A lysine on one of the target's helices sat between two acidic side chains of the antibody, forming a salt bridge with each. The target was an acetyltransferase from Lactobacillaceae, and the binder an antibody Fv. All structures and binding changes here came from a computational model, and none was measured.

Target: MKIISTRSLNSTIYQDSLKIRQKVFVQEQHVPNDLEIDEHENDCCYYVLYNEKLPLATARTYVTSDGGWHIQRVAVLQPYRQQGYARQVLKYIEQQALKQQIPYLVLGAQDQAQGFYLKLGFKVNGPQYLDAGIKHHEMIKSLPK

Starting design: VH: DVQLKQSGPGLVQPSQSLSITCTVSGFSLTNYDVHWVRQSPGKGLEWLGVINPGGKTNYNAAFISRLTISKDNSKSQVFFKMNSLQANDTGIYYCGREHISVGMDYWGQGTSVTVSS VL: DIQMTQTTSSLSASLGDRVTISCRASQDINNFLNWYQQKPDGTVKLLIYYASRLYSGVPSRFSGSGSGTDYSLTISNLEQEDIATYFCQQDLYLPWTFGGGTKLEIK

Predicted starting complex, target first:
């Protein structure tokens, strides 16, 4: 298993990330295409987990206004779910954030996924909200300096 | 060796249904999407729909009212059924495997369908 | 839906020629552009994916280029077996959409 990242929209890493997002969010979950590709596309770092040459899982990050990283678009292809691949991607992002002295990680979690993020050291941060009709909470993980 | 082999009738009466079976080998239907594409003289290549590893389908909006794609993973078979055929449905119908990083890398041999008046 | 346009529907060339086939998308497709070859017997093969990547087993005389909305397929040193119809296709969004095809013939 190998995780590769890019900030370049010309990279095959970005192509693989976007294809996973299309399969999971658009085709499986019916997110409209114009909401899936958004205004942050050029502002993110994209992460893809590979088994040899096969892309299996992805996430992206962008820098928040006060210097943290917002994690978004966490997805695993359906045949490869529940095998720890999302956890591997998130741990890799945390390691990269620690190396760059990023003060925190933040994300919007579906309430049904809260336990997964709690085990990774995130804490609920703020009130419940709806996104595409699904209950969410913002979750944050402070990182040591 | 990856193969997709198609079967089904070649001549169909107007208003009848078309059924094609795509039997795959060399890969598992639990790991790959299978797409259906047709080629007609008037419209060239048209994407019709897809079935994913979990059995979820997406259809071209123009065909969604009369098209059903299903599969049997244990038999390595994908089933294509289109109802209410008209003359302009005449063409060659293909199944094909999608490889996520590459596109449709293996195509079936095609099923020639003629809708006679 | 994304329209894919191949303005040249038919193209005549001689053996050994270098030919270029153009394809335009109605919007940016981020290099999610594939090229397929359809032989006269109906057999379809993938040649190029992600705009410029040569698929395994495809002769190196085939190459792809372009970005954004404008793409092309180049065949160098044309051979008899290259007589076919060539289709571009975007695979970023469903429905997948194909160009109208460019039929390559011998003079």
């Amino acid at each position: 298993m190998k995780i590769i990242s890019t900030r370049s929209l010309n990279s095959t890493i970005y192509q693989d990330s976007l294809k996973i997002r299309q399969k999971v969010f658009v085709q499986e979950q019916h997110v409209p295409n114009d909401l899936e590709i958004d205004e942050h596309e050029n502002d993110c770092c994209y992460y893809v987990l590979y088994n040899e040459k096969l892309p299996l899982a992805t996430a992206r990050t962008y820098v928040t206004s006060d210097g943290g990283w917002h994690i978004q678009r966490v997805a695993v292809l359906q045949p490869y779910r529940q095998q720890g691949y999302a956890r591997q991607v998130l741990k890799y992002i945390e390691q990269q954030a620690l190396k760059q002295q990023i003060p925190y990680l933040v994300l919007g979690a579906q309430d049904q996924a809260q336990g997964f993020y709690l085990k990774l050291g995130f804490k609920v941060n703020g009130p419940q909200y709806l996104d595409a009709g699904i209950k969410h909470h913002e979750m944050i993980k402070s990182l040591p300096k | 060796d990856v193969q997709l082999k198609q079967s089904g009738p070649g001549l169909v009466q107007p208003s009848q249904s078309l059924s094609i079976t795509c039997t795959v080998s060399g890969f598992s239907l639990t790991n790959y999407d299978v797409h259906w594409v047709r080629q007609s003289p008037g419209k060239g290549l048209e994407w019709l729909g897809v079935i994913n590893p979990g059995g979820k389908t997406n259809y071209n909006a123009a065909f969604i009212s009369r098209l059903t794609i299903s599969k049997d993973n244990s038999k390595s078979q994908v089933f294509f059924k289109m109802n209410s055929l008209q003359a302009n449905d005449t063409g060659i119908y293909y199944c094909g495997r999608e490889h996520i990083s590459v596109g449709m890398d293996y195509w079936g041999q095609g099923t020639s369908v003629t809708v006679s008046s | 839906d994304i329209q894919m346009t191949q303005t040249t529907s038919s193209l005549s060339a001689s053996l050994g020629d270098r030919v270029t086939i153009s394809c335009r998308a109605s919007q940016d497709i981020n290099n999610f552009l594939n090229w397929y070859q359809q032989k006269p017997d109906g057999t379809v093969k993938l040649l190029i994916y992600y705009a410029s990547r040569l698929y395994s087993g495809v002769p190196s005389r085939f190459s792809g280029s372009g970005s954004g909305t404008d793409y092309s397929l180049t065949i160098s040193n044309l051979e008899q077996e290259d007589i076919a119809t060539y289709f571009c296709q975007q695979d970023l969004y469903l429905p997948w959409t194909f160009g109208g095809g460019t039929k390559l013939e011998i003079k």

Numbering runs sequentially along each chain. Antibody residues are marked HC (heavy chain) or LC (light chain), and unmarked residues belong to the target. The lysine was K23, held by HC D33 and HC E98, while K19, one helical turn away, paired with HC E98 and LC D91. The starting design served as the first working design, against which mutants were compared.

The first mutant was HC T30P + LC L94Y. HC T30, in CDR-H1, grazed P79, and LC L94, in CDR-L3, rested on Q27. The result was a large predicted loss. The model could not place the antibody with confidence, so any reason is conjecture: proline may have strained its loop, or tyrosine may have crowded Q27.

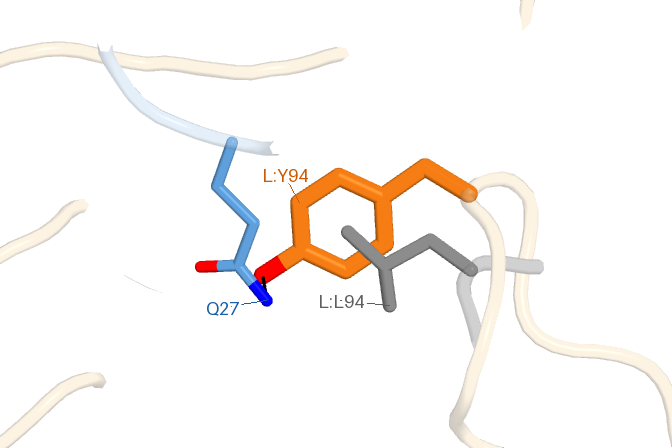
LC L94Y beside target Q27, with the old side chain in gray, the new one in orange and target residues in blue. Each close-up shows one of several predicted models, with close polar atoms joined by dashes; the text follows the consensus of the predictions, so the two can differ.

Next came LC F32W + LC R53H. LC F32, in CDR-L1, lay against Q15, L18 and K19, while LC R53, in CDR-L2, only brushed T12. This mutant was far less likely to bind, by the model, and had no reliable pose. A larger ring may have fitted poorly against the helix, though the histidine could also have contributed.

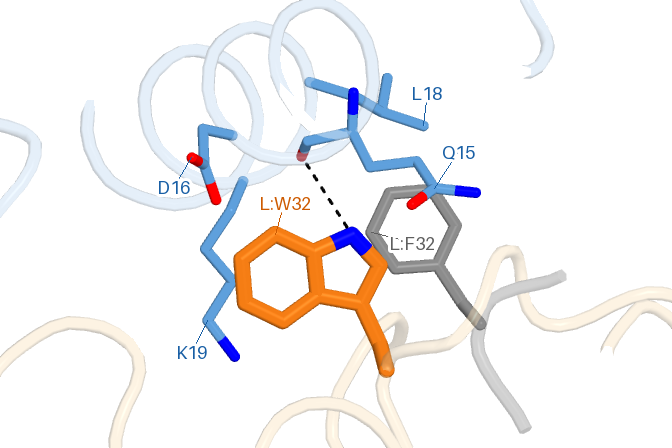
LC F32W with target Q15, D16, L18 and K19.

HC G54D + LC Y93R replaced a CDR-H2 glycine at the fringe of Q78 and a CDR-L3 tyrosine lying on N33 and I37. The pair was expected to hurt badly. No dependable binding mode emerged, but trading an aromatic face for a charge beside nonpolar I37 was one plausible cost.

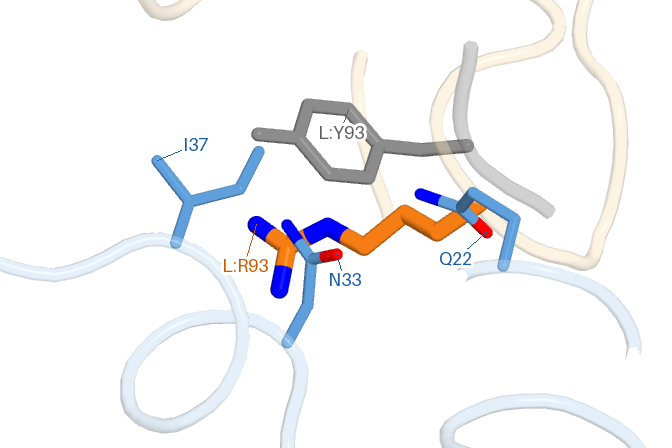
LC Y93R with target Q22, N33 and I37.

HC D33T + LC F32Y altered the CDR-H1 aspartate paired with K23 and the ring on Q15, L18 and K19. A large predicted loss followed, with the pose again uncertain. Threonine cannot form a salt bridge, which suggested one cause, although the tyrosine's added hydroxyl could not be excluded.

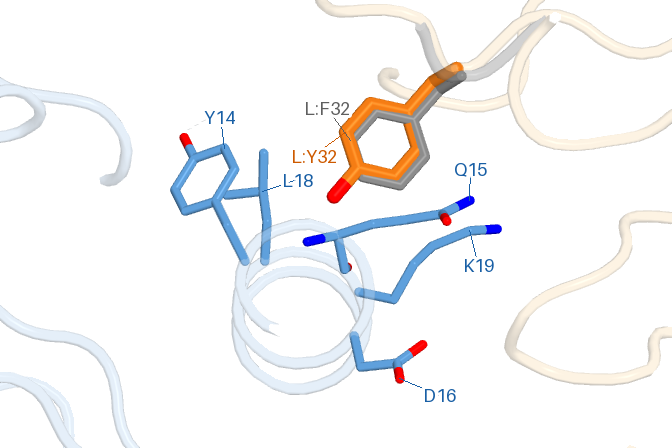
LC F32Y, laid onto the earlier design's pose, with target Y14, Q15, D16, L18 and K19.

In HC I100W + LC L94H, the CDR-H3 isoleucine had nestled among K19, I20, K23, P55 and L77, and the leucine had touched Q27. By the model, binding became much less likely. Tryptophan reached L54 but left I20, while histidine stayed on Q27. The pose shifted, bringing the LC onto Q22 and pulling HC K56 off E28 and H30. The bulky indole may have levered the antibody out of position.

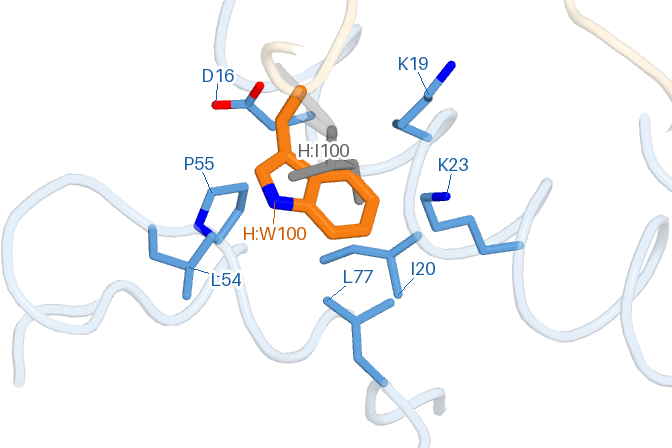
HC I100W with target D16, K19, I20, K23, L54, P55 and L77.

HC N58S + LC N30R changed two asparagines. HC N58, in CDR-H2, lay on Q27 and hydrogen-bonded to its backbone, while LC N30, in CDR-L1, skimmed Y14 and L18. This was a predicted gain, and both mutations entered the working design. Serine still touched Q27, without the hydrogen bond, and arginine reached loosely toward L9, Y14, L18, I37, E41 and N42. LC L94 gained contacts with V26 and N33, though HC K56 lost H30 and LC D91 lost a backbone hydrogen bond to K19. A positive charge near E41 may have helped, but the contacts gave no clear explanation.

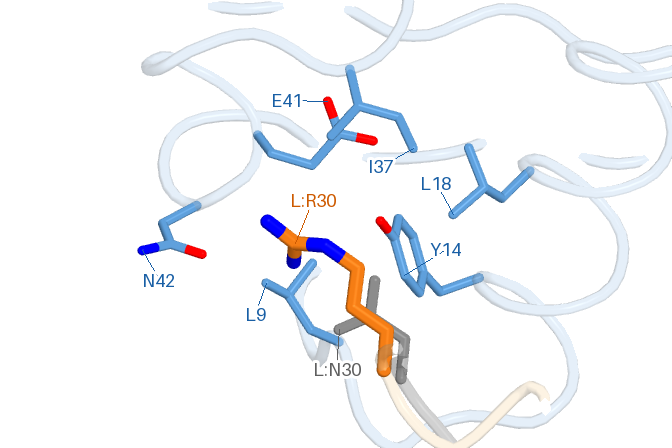
LC N30R with target L9, Y14, L18, I37, E41 and N42.

HC G54A + LC W96Y followed. The glycine now made a backbone hydrogen bond to Q78, and the CDR-L3 tryptophan had only glancing contact with K19 and Q27. The mutant was more likely to bind, by the model, and became the working design. Alanine settled against Q78, tyrosine hydrogen-bonded to K19, Q22 and Q27, and LC D91 regained its backbone bond to K19. The hydroxyl probably suited this polar patch better than the indole, although the alanine may have shared the credit.

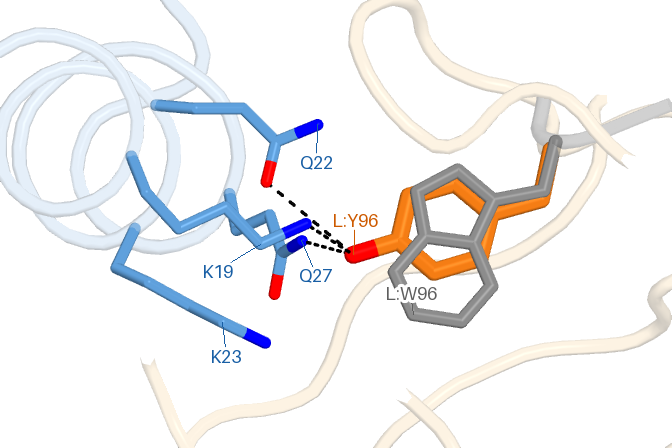
LC W96Y with target K19, Q22, K23 and Q27.

In HC N31D + HC S58R, the CDR-H1 asparagine had been marginally in touch with P79 and Y80, and the serine had rested on Q27. Together the mutations were expected to hurt, and were left behind. Aspartate hydrogen-bonded to Y80, and arginine bonded to the backbone of V26 and Q27 while lying against H30. However, hydrogen bonds were lost from LC Y50 to D16, LC L94 to N33 and LC Y96 to Q22, perhaps outweighing the new ones.

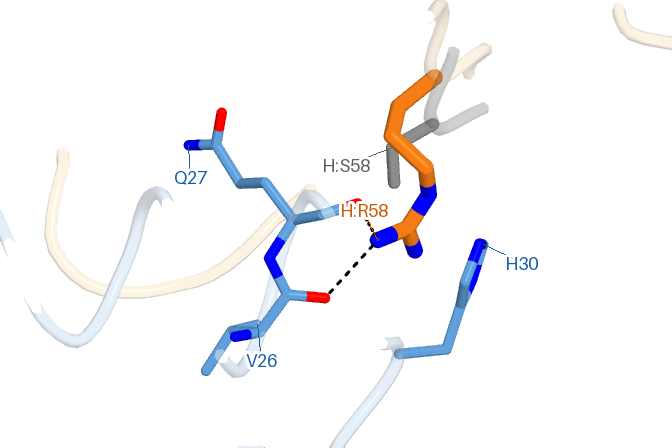
HC S58R with target V26, Q27 and H30.

HC I100M + LC R30N exchanged the isoleucine on K19, K23, P55 and L77 and reverted the arginine, which by then touched E41. The predicted loss was large. Methionine met K19, I20 and L77 but gave up K23 and P55. Asparagine contacted Q15 and L18 instead of E41, and LC Y50 lost its bond to D16. Either the more flexible side chain or the missing charge could have been responsible.

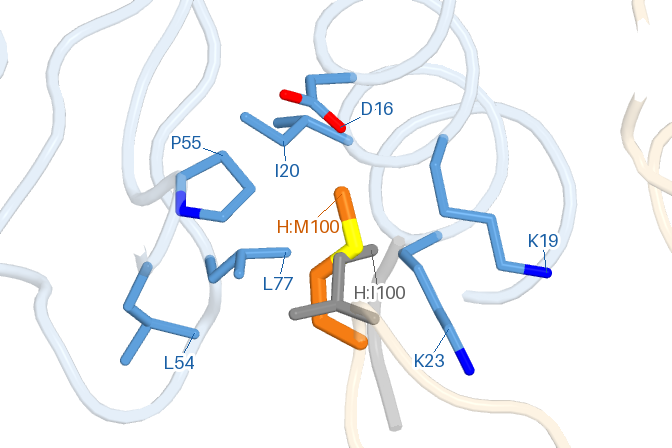
HC I100M with target D16, K19, I20, K23, L54, P55 and L77.

HC D33S + HC T57I replaced the aspartate bridged to K23 and a CDR-H2 threonine at the edge of Q27 and H30. Binding was far less likely, by the model, which found no convincing pose. As with threonine at HC 33, the missing negative charge was the natural suspect.

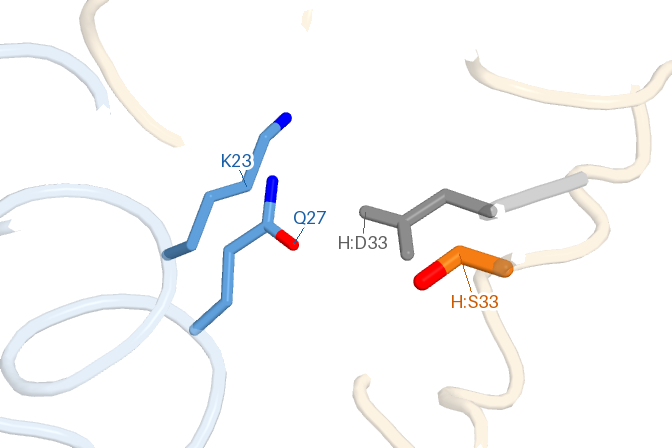
HC D33S with target K23 and Q27.

HC D33L + LC Y93H changed that same partner of K23 along with the tyrosine on N33 and I37. This combination was expected to hurt severely, and its placement was unresolved. Leucine resembles aspartate in shape but has no charge, and histidine offers less nonpolar surface than tyrosine, so both could have weakened the interface.

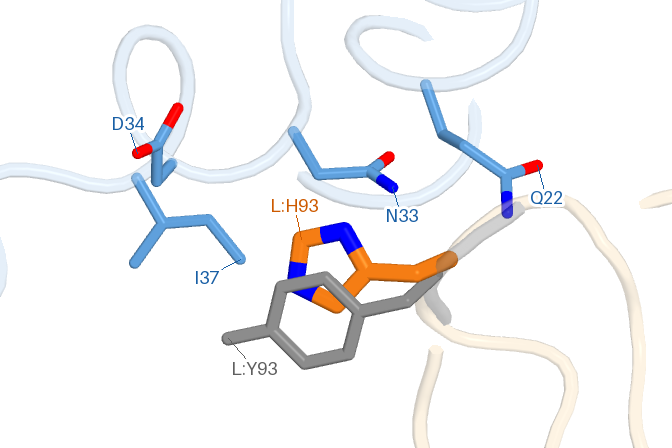
LC Y93H, laid onto the earlier design's pose, with target Q22, N33, D34 and I37.

HC I100V + LC R53G shortened the isoleucine on K19, K23, P55 and L77 and removed the arginine brushing T12. Predicted binding was essentially unchanged, and the working design stood. Valine lost K19 but kept the rest, while glycine made no lasting contact. A compact, branched side chain apparently sufficed at HC 100, and the LC arginine seemed dispensable.

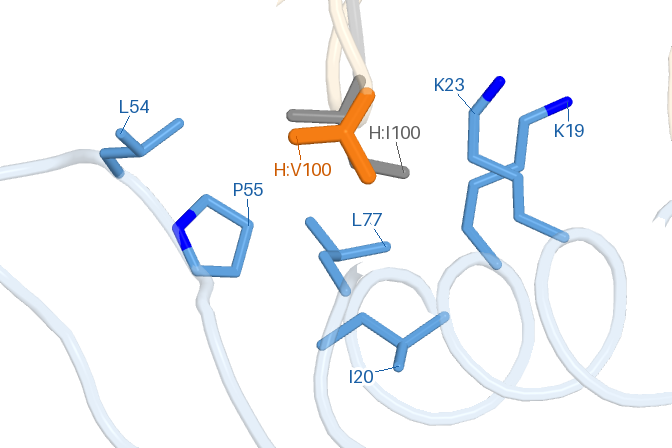
HC I100V with target K19, I20, K23, L54, P55 and L77.

HC S58R + LC R53K revisited the serine on Q27 and the arginine near T12. The outcome was a predicted gain, and both were carried forward. HC R58 again bonded to the backbone of V26 and Q27 and lay on H30. LC K53 and LC Y50 settled onto T12, and LC L92 moved from I37 to lie on Q22, though backbone bonds to Q22 were lost. Because HC R58 made the same contacts in the earlier losing mutant, its partner probably made the difference: HC N31D may have hurt, LC R53K may have helped, or both.

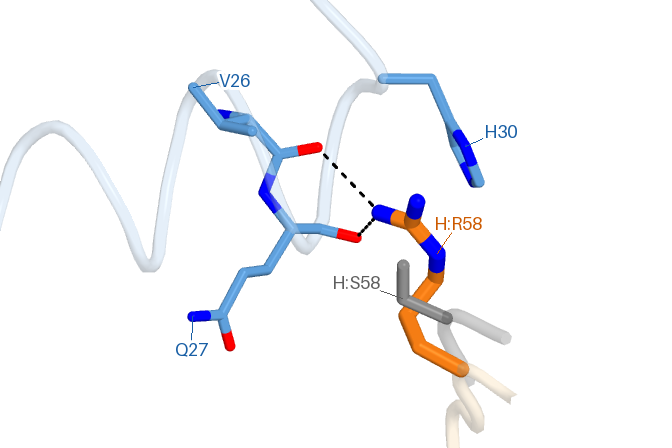
HC S58R with target V26, Q27 and H30.

In HC D33E + HC S101R, the aspartate had paired with K23, and the CDR-H3 serine had hydrogen-bonded to D16. By the model, the mutant was about as likely to bind as before, and it was not adopted. Glutamate kept the salt bridge and added a hydrogen bond to Q27. Arginine paired with D16 and bonded to the backbone of target K53. Those additions may have been offset as LC K53 left T12 and LC L92 left Q22. The tolerance of glutamate supported the idea that charge mattered at HC 33.

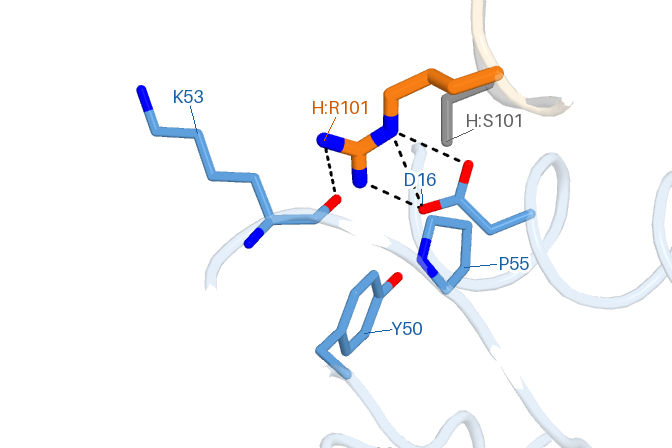
HC S101R with target D16, Y50, K53 and P55.

HC H35Y + HC A54Q enlarged a histidine just within reach of K23 and the alanine on Q78. A large predicted loss resulted. Tyrosine hydrogen-bonded to Q27, and glutamine stayed on Q78 with an added backbone bond. Meanwhile, HC R58 lost its bond to Q27 and LC Y96 its bond to K19. The tyrosine may have disturbed an already crowded polar network.

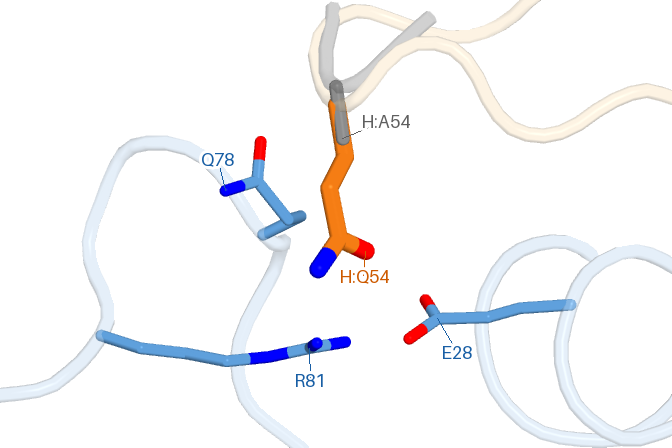
HC A54Q with target E28, Q78 and R81.

The best design was therefore the one reached with HC S58R + LC R53K. Relative to the start, it carried HC G54A + HC N58R + LC N30R + LC R53K + LC W96Y, with a large predicted gain and a confidently modelled interface.

Final design: VH: DVQLKQSGPGLVQPSQSLSITCTVSGFSLTNYDVHWVRQSPGKGLEWLGVINPAGKTRYNAAFISRLTISKDNSKSQVFFKMNSLQANDTGIYYCGREHISVGMDYWGQGTSVTVSS VL: DIQMTQTTSSLSASLGDRVTISCRASQDIRNFLNWYQQKPDGTVKLLIYYASKLYSGVPSRFSGSGSGTDYSLTISNLEQEDIATYFCQQDLYLPYTFGGGTKLEIK

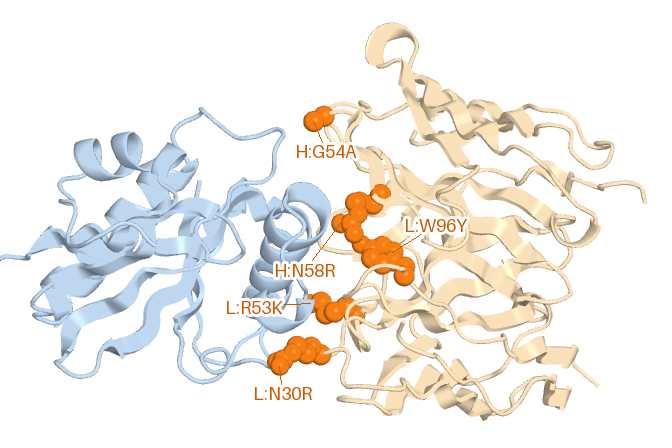
The whole final complex, with the target in pale blue, the binder in pale orange and side chains that differ from the start as orange spheres.

The predictions favored a binder that met K19 and K23 with acids at HC 33, HC 98 and LC 91, although only the first was varied. They favored a compact, branched hydrophobe at HC 100 against P55 and L77, and tyrosine at LC 96 for hydrogen bonds to the lysines and Q27. LC F32 on Q15, L18 and K19, LC Y93 on N33 and I37, and LC L94 on Q27 were best left alone. Around the rim, the best design used alanine at HC 54, arginine at HC 58 and LC 30, and lysine at LC 53. Since mutations always came in pairs, these individual preferences remained inferences. The changes to avoid, by the model, were a neutral residue at HC 33, larger or more flexible side chains in the core, and new hydrogen bonds made at the expense of established ones.